The target is a peptidase C58 YopT-type domain-containing protein from Myxococcus.

Target sequence: MTRKRTEFSQKKLALKKGLKAGGFCLALASRWVRHILDSKKDGWDVPKQDVDTRLQLLTDEAVELHALHQKYLARQQKVMDMVNMQEALVLVARSGFMPNRGNLVQYLGENDEEMTRFSLVDVNGIHLQKSALLVMKKLKVRPASVTSVTVTNAEVAETIASEKIHKSSTYVVTPVHGTTSSEHAMAIYRSDGVFSTYFYIFDPNYGEVFASSSEDAAVVINAFMGPECPYKTNQWNLLRCN

Starting minibinder: GELERLIKELQATQRAIFKHEKEDFRLFDADQAQGGNPELDAQGDAVDAILMDLYEKAIILQRQIYALLEQ

The predicted pose of the binder on its target:
Amino acid sequence: MTRKRTEFSQKKLALKKGLKAGGFCLALASRWVRHILDSKKDGWDVPKQDVDTRLQLLTDEAVELHALHQKYLARQQKVMDMVNMQEALVLVARSGFMPNRGNLVQYLGENDEEMTRFSLVDVNGIHLQKSALLVMKKLKVRPASVTSVTVTNAEVAETIASEKIHKSSTYVVTPVHGTTSSEHAMAIYRSDGVFSTYFYIFDPNYGEVFASSSEDAAVVINAFMGPECPYKTNQWNLLRCN
Amino acid sequence: GELERLIKELQATQRAIFKHEKEDFRLFDADQAQGGNPELDAQGDAVDAILMDLYEKAIILQRQIYALLEQ
């Protein structure tokens, strides 16, 4: 069984290019998927691009990808700041000793159903998923809404390496918000399996791993995404992309 | 007074945010359903820019209201 890693480090890349720290894994993972999809031969679902070419293209595109990712982070941060300030205003308004003031700000607080509904969307992660999908859309990566799967970190290796995910498919993998905050994304290609099952597994922090079997893929995926992974998430979203 | 004015302006800004978030979802879904449409993509970019301005305006108003409530 052979596992072969080609090195890539978005942190080293950002440093070399003079880019702001904080990572751009989602943009890198999404563009990696785009390159896999573009490299498929006409009439066959088999990528034709070698790994060194694919990772060099990401290196060449780093400034563009970083800028797009920073735009996503800025939007996400502004939404969170606005929601947090709204909650602070409600608390201050309730604690005031001026009764007329309470009447004037009541709509601002408990009965502003539009802002409450907006805040609940952010708490449940729907808005954050939308922001991630916006980055993916700008990079021409379109997840199929009916094939997205959420899996626990305990189940992720078995789920990805088994027959439970689609053959000849590419996935963007993101943490689920709400239990552990992580600004990370990865990408996975699973072969069509006509002659053999193999995987390309890309983590922008470590590189791309070729795994020549489901057993080898499970080992790599568990190391990157399992309970002992460095990302501290309990759950992962598997977004199948076309 | 000033507090009342700021609260009304914040409420108007929040309603504008909600309206544009709904349009942003509509444009995103339509673009995705067509397998990618450059005109819908450009319209989404315009809505995203409006939303960024509206988020900033809301935060400024919230801070101003907070300062008045702290007096």
């Amino acid at each position: 069984m052979t596992r072969k890693r080609t090195e890539f480090s978005q942190k080293k890349l950002a440093l070399k290019k003079g880019l702001k720290a904080g990572g751009f894994c989602l943009a890198l993972a999404s563009r990696w998927v785009r390159h896999i999809l573009d490299s498929k031969k006409d009439g066959w679902d088999v990528p034709k691009q070698d790994v060194d070419t694919r990772l060099q293209l990401l290196t060449d595109e780093a400034v563009e990808l970083h800028a797009l990712h920073q735009k996503y982070l800025a939007r996400q941060q502004k939404v969170m700041d606005m929601v947090n300030m709204q909650e602070a205003l409600v608390l201050v308004a309730r604690s005031g000793f001026m009764p007329n003031r309470g009447n004037l700000v009541q709509y601002l607080g408990e009965n502003d159903e539009e802002m409450t509904r907006f805040s609940l969307v952010d708490v449940n992660g729907i808005h954050l998923q939308k922001s991630a999908l916006l980055v993916m859309k700008k990079l021409k990566v379109r997840p199929a809404s009916v094939t997205s799967v959420t899996v626990t970190n305990a189940e992720v290796a078995e789920t990805i390496a088994s027959e439970k995910i689609h053959k000849s498919s590419t996935y963007v993998v993101t943490p689920v918000h709400g239990t552990t905050s992580s600004e990370h994304a990865m990408a996975i290609y699973r072969s069509d399996g006509v002659f053999s099952t193999y995987f390309y597994i890309f983590d922008p922090n470590y590189g791309e791993v070729f795994a020549s079997s489901s057993e080898d893929a499970a080992v790599v995926i568990n190391a990157f995404m399992g309970p002992e992974c460095p990302y501290k998430t309990n759950q992962w979203n598997l977004l199948r992309c076309n | 007074g000033e507090l009342e004015r700021l609260i009304k302006e914040l409420q108007a800004t929040q309603r504008a945010i909600f309206k544009h978030e709904k349009e942003d979802f509509r444009l995103f879904d339509a673009d995705q359903a067509q397998g990618g449409n450059p005109e819908l993509d450009a319209q989404g970019d315009a809505v995203d820019a409006i939303l960024m301005d509206l988020y900033e305006k809301a935060i400024i108003l919230q801070r101003q209201i907070y300062a008045l409530l702290e007096q």

Every structure and every effect on binding described here is a computational prediction, not a measurement.

Round 1 applies F18W/G36D to the starting design. Binder Phe18, in the first helix, rests against target Glu114, and binder Gly36, in a loop, grazes target Arg142. Predicted binding is essentially unchanged, so the starting design remains the incumbent. The tryptophan lies against target Phe118 and the aspartate forms a salt bridge with target Lys140, while binder Leu69 loses target Val92. Gains and losses may cancel.

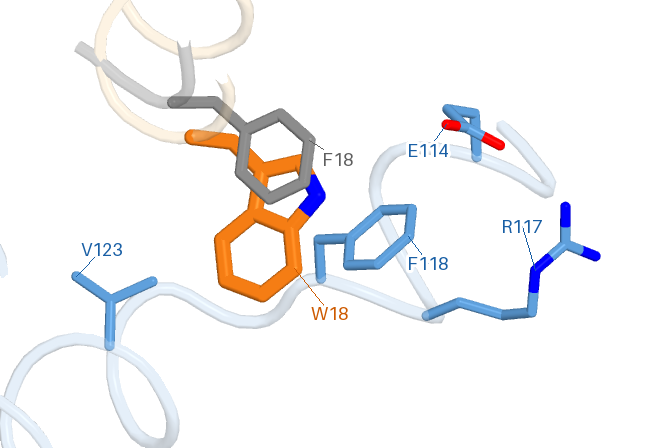
F18W near target Glu114, Arg117 and Phe118, with the old side chain gray, the new one orange and target residues blue. Dashes in these pictures mark polar contacts in a single prediction; some don't hold up in repeat predictions, and the text doesn't count them.

Round 2 tries F25K/D48Q. Binder Phe25 leans on target Lys130, and binder Asp48, in the second helix, forms a salt bridge with target Arg75. The pair is predicted to improve binding and is carried forward in a new incumbent. The lysine only brushes target Lys130, while the glutamine lies along target Arg75 and hydrogen-bonds to it. Binder Phe28 also reaches target Leu134. That added hydrophobic contact may help, but neither mutation can be credited alone.

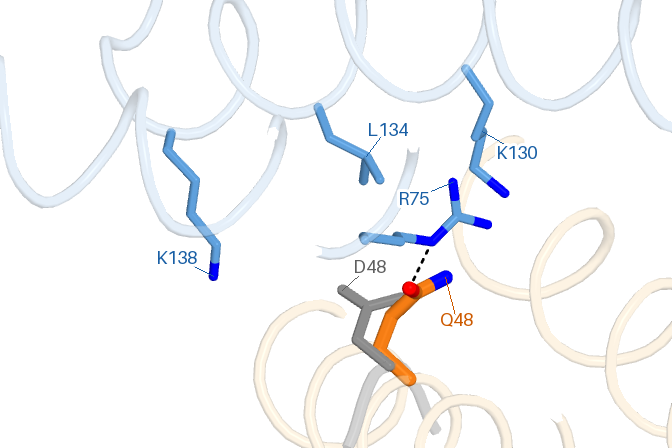
D48Q with target Arg75, Lys130, Leu134 and Lys138.

Round 3 makes E70L near the binder's C-terminus, where Glu70 has marginal contact with target Val92. The mutation is predicted to be tolerated, without displacing the incumbent. Leucine finds no lasting partner, so its hydrophobic surface probably goes unused.

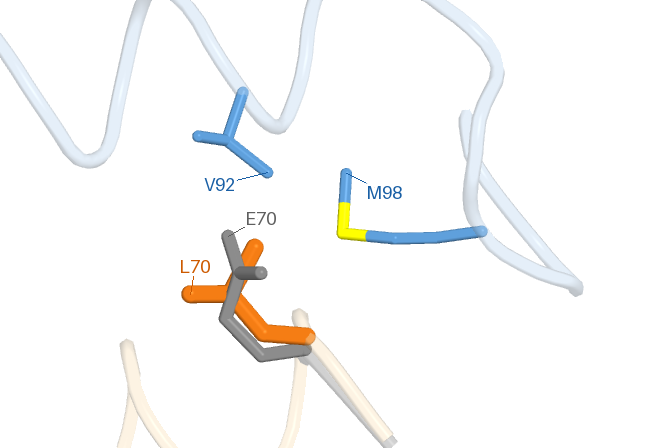
E70L with target Val92 and Met98.

In round 4, I59L alters a second-helix residue that sits against target Lys78, Asp81 and Met82. By the model, the variant is about as likely to bind, and Ile59 stays. Leucine keeps target Asp81 and exchanges the other partners for Met85, apparently an even trade between similar nonpolar side chains.

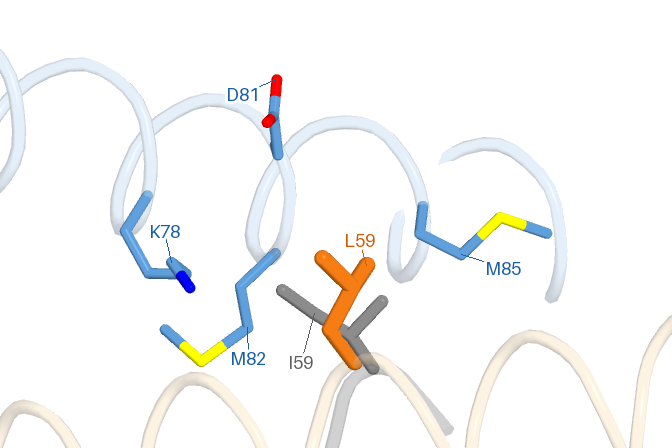
I59L with target Lys78, Asp81, Met82 and Met85.

Round 5 puts Q14E/D31E in the first helix. Binder Gln14 hydrogen-bonds to target Gln86 and touches Met115, while binder Asp31 pairs with target Lys137. Predicted binding is reduced, and both mutations are dropped. Glu31 bridges to target Lys137 and Arg142, while Glu14 leaves target Gln86 to hydrogen-bond with Tyr107 and lie against Phe118. Losing the original bond and placing a charge beside a hydrophobic ring could outweigh the added salt bridge, though the two mutations are not tested separately.

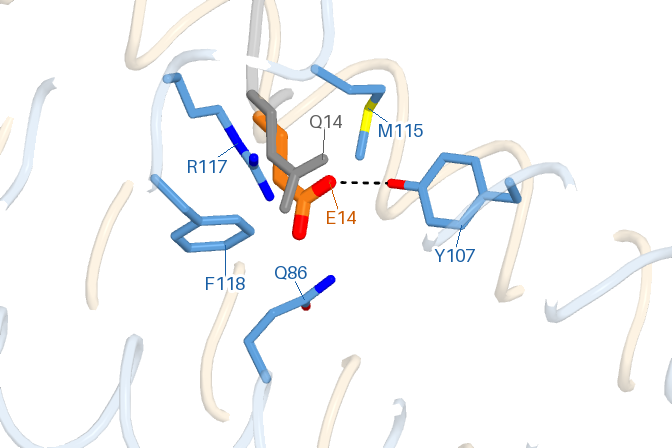
Q14E with target Gln86, Tyr107, Met115 and Phe118.

Round 6 combines F18L/I65L. In the incumbent, Phe18 contacts target Glu114 and Arg117, and the second helix's Ile65 meets target Leu89. The pair is predicted to be tolerated but is not adopted. Leu18 still reaches target Glu114 and Leu65 still meets target Leu89, suggesting that both sites accept another hydrophobic shape.

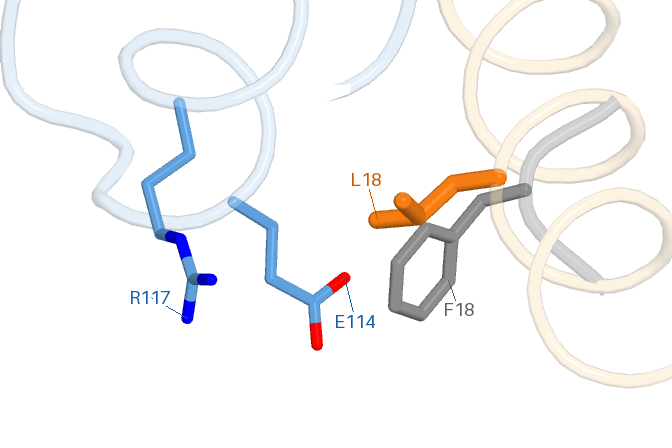
F18L with target Glu114 and Arg117.

Round 7 tests R63K, at a second-helix arginine that only skims target Met85. Predicted binding hardly moves, and the incumbent stands. Lysine makes the same faint contact and preserves the charge, as might suit a peripheral position.

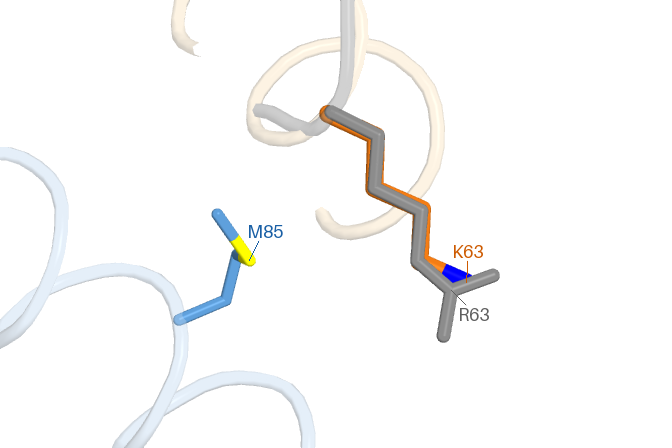
R63K beside target Met85.

Round 8 introduces F18Q, replacing the ring that lies against target Glu114 and Arg117. This is predicted to be severely damaging, and Phe18 is retained. Glutamine makes no persistent contact, and the binder settles differently on the target. Since variants carrying tryptophan or leucine here are tolerated, hydrophobic bulk seems to matter more than aromaticity.

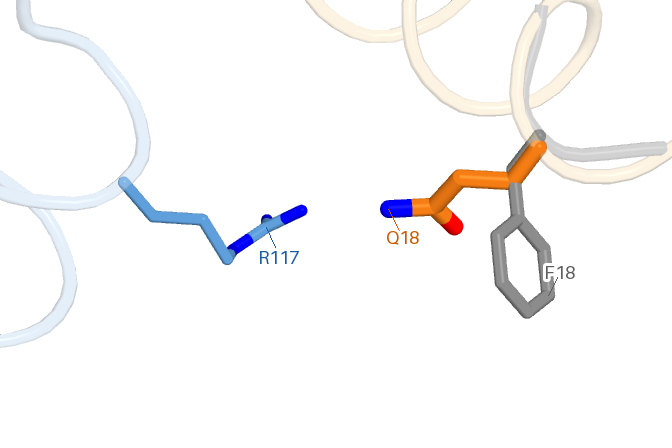
F18Q near target Arg117, with the old binder superimposed on the new pose.

Round 9, E70V, revisits the binder glutamate lying just within reach of target Val92. The model finds the variant neither more nor less likely to bind, so it is set aside. Like leucine, valine fails to engage the target, which probably explains the indifference.

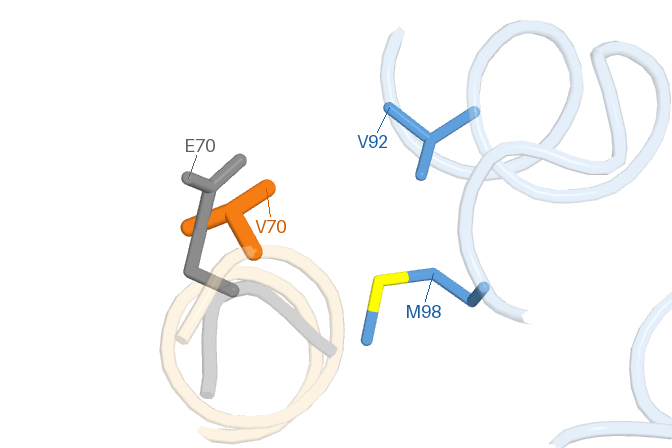
E70V with target Val92 and Met98.

Round 10 brings in Q48G/R63E. Binder Gln48 lies along target Arg75 and hydrogen-bonds to it, while binder Arg63 grazes target Met85. Predicted binding is about the same, and the incumbent holds. Both new residues make only slight contact with those partners, but binder Asp24 regains a salt bridge to target Arg75 that it lost in round 2. This may compensate for the missing glutamine.

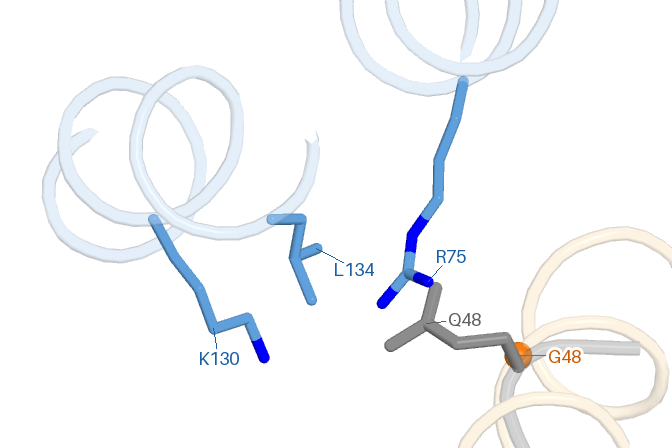
Q48G with target Arg75, Lys130 and Leu134.

Round 11 makes Q62R in the second helix. Binder Gln62 nestles among target Met82, Met85 and Leu89, hydrogen-bonding to the Met82 backbone and to Gln86. The mutation is predicted to impair binding greatly and is discarded. Arginine keeps both hydrogen-bond partners, but it no longer packs against target Met82, and binder Gln14 loses its bond to target Gln86. A longer, charged side chain may fit poorly in these largely nonpolar surroundings.

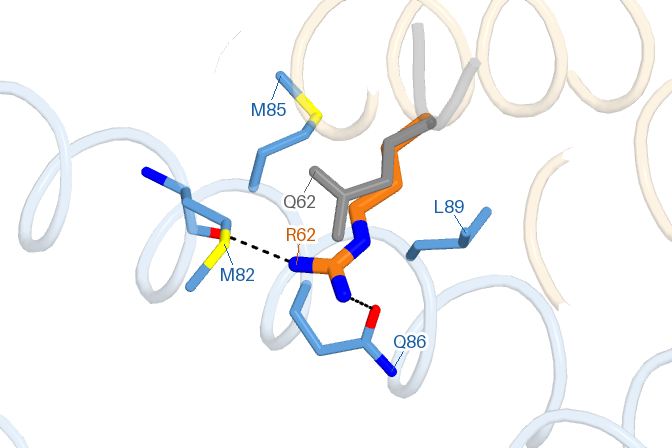
Q62R with target Met82, Met85, Gln86 and Leu89.

In round 12, E56Y replaces a second-helix glutamate that forms a salt bridge with target Lys78. The variant is far less likely to bind, by the model, so Glu56 stays. The binder cannot be placed reliably, leaving the tyrosine's contacts unknown. Loss of the charge pair is a plausible cause, as is the added bulk.

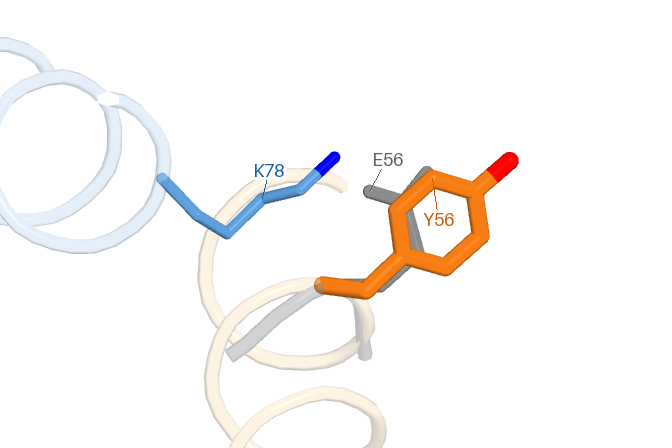
E56Y near target Lys78, with the variant superimposed on the earlier design's pose.

Round 13 tries D45Y earlier in the same helix, where binder Asp45 pairs with target Lys138. Predicted binding is sharply reduced, and the mutation is rejected. Tyrosine rests against that lysine but cannot balance its charge, and binder Asp41 loses its bridge to it too. Packing appears to be a poor substitute for these acidic partners.

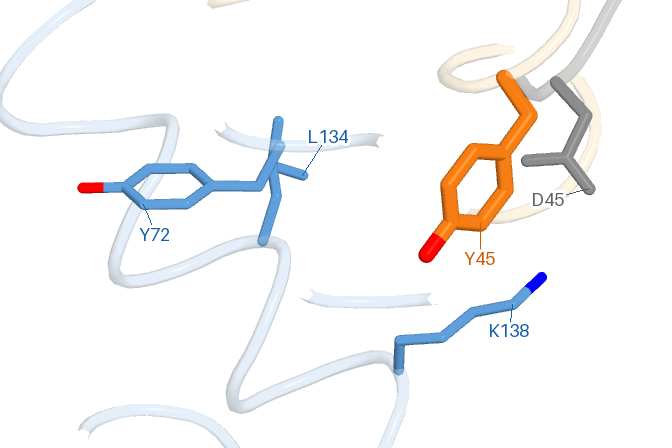
D45Y with target Tyr72, Leu134 and Lys138.

Round 14 places L3V/I7L near the binder's N-terminus. Leu3 has no consistent partner, while Ile7 touches target Leu104 and Tyr107. The pair is predicted to be tolerated, and the incumbent is kept. Val3 remains unengaged, Leu7 additionally reaches target Leu108, and binder Lys8 meets target Tyr107. The contacts do not explain why this extra packing brings no gain.

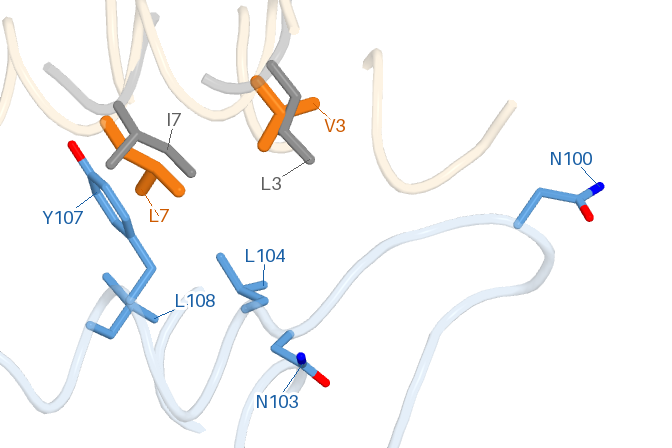
L3V/I7L with target Asn103, Leu104, Tyr107 and Leu108.

Round 15 tests Q62K, again replacing the glutamine bonded to target Gln86 and the Met82 backbone. It is predicted to be highly damaging and is not kept. Like arginine, lysine preserves those bonds but gives up packing against target Met82, and the link from binder Gln14 to target Gln86 disappears. The repeated pattern suggests that a long cation disturbs this shared hydrogen-bond network.

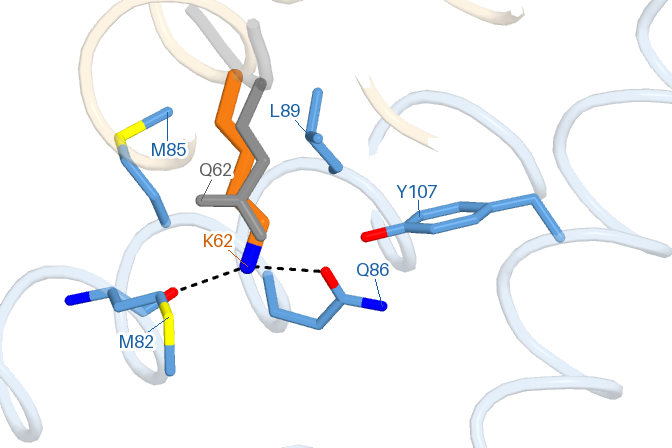
Q62K with target Met82, Met85, Gln86 and Leu89.

Round 16 makes D24Y in the first helix, where binder Asp24 forms a salt bridge with target Lys130. The mutation is predicted to be advantageous and joins the incumbent. Tyrosine lies against target Leu128 and Leu134, and covering these leucines is probably worth more than the lost charge pair. More distant changes may also contribute: binder Leu3 and Glu4 reach target Asn103 and Tyr107 respectively, while binder Phe18 leaves target Glu114.

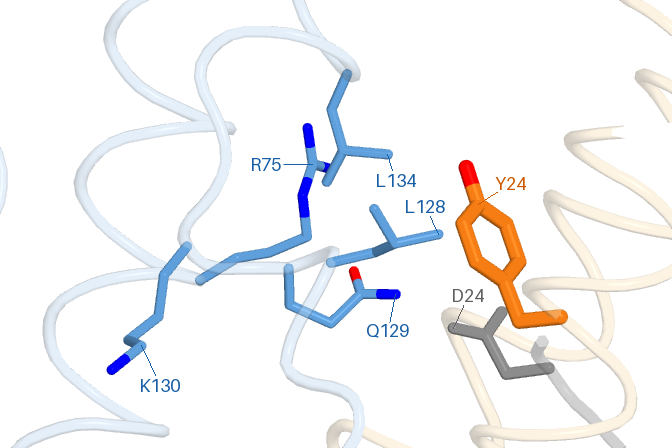
D24Y with target Leu128, Lys130 and Leu134.

The best design overall carries D24Y/F25K/D48Q, and its predicted binding is much improved over the start, with a confidently modelled interface.

Final sequence: GELERLIKELQATQRAIFKHEKEYKRLFDADQAQGGNPELDAQGDAVQAILMDLYEKAIILQRQIYALLEQ

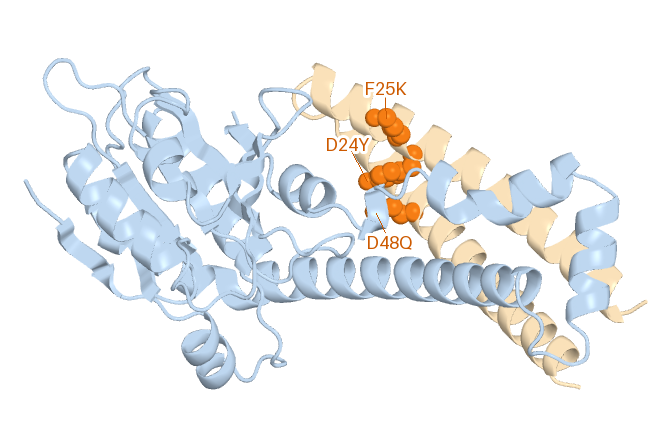
The final complex, with the target pale blue, the binder pale orange and the side chains that differ from the start as orange spheres.

Against this target, the predictions favor aromatic side chains at binder positions 24 and 28, covering the patch around target Leu128 and Leu134. They favor acids at binder positions 45 and 56, facing target Lys138 and Lys78, and neutral glutamines at 62 and probably 14, sharing target Gln86. Binder Tyr55, Ile59, Ile65 and Tyr66 supply packing along the target helix from Lys78 to Leu89, with leucine acceptable at binder positions 59 and 65. Binder Lys25 and Gln48 are favored as a pair. Position 18 prefers a large hydrophobic residue wherever tested, although it has no steady contact in the final model.

The changes the predictions warn against are a positive charge at binder position 62, glutamine at 18, tyrosine in place of the acids at 45 or 56, and the Q14E/D31E pair. The substitutions tried at binder positions 3, 7, 63 and 70 make little predicted difference.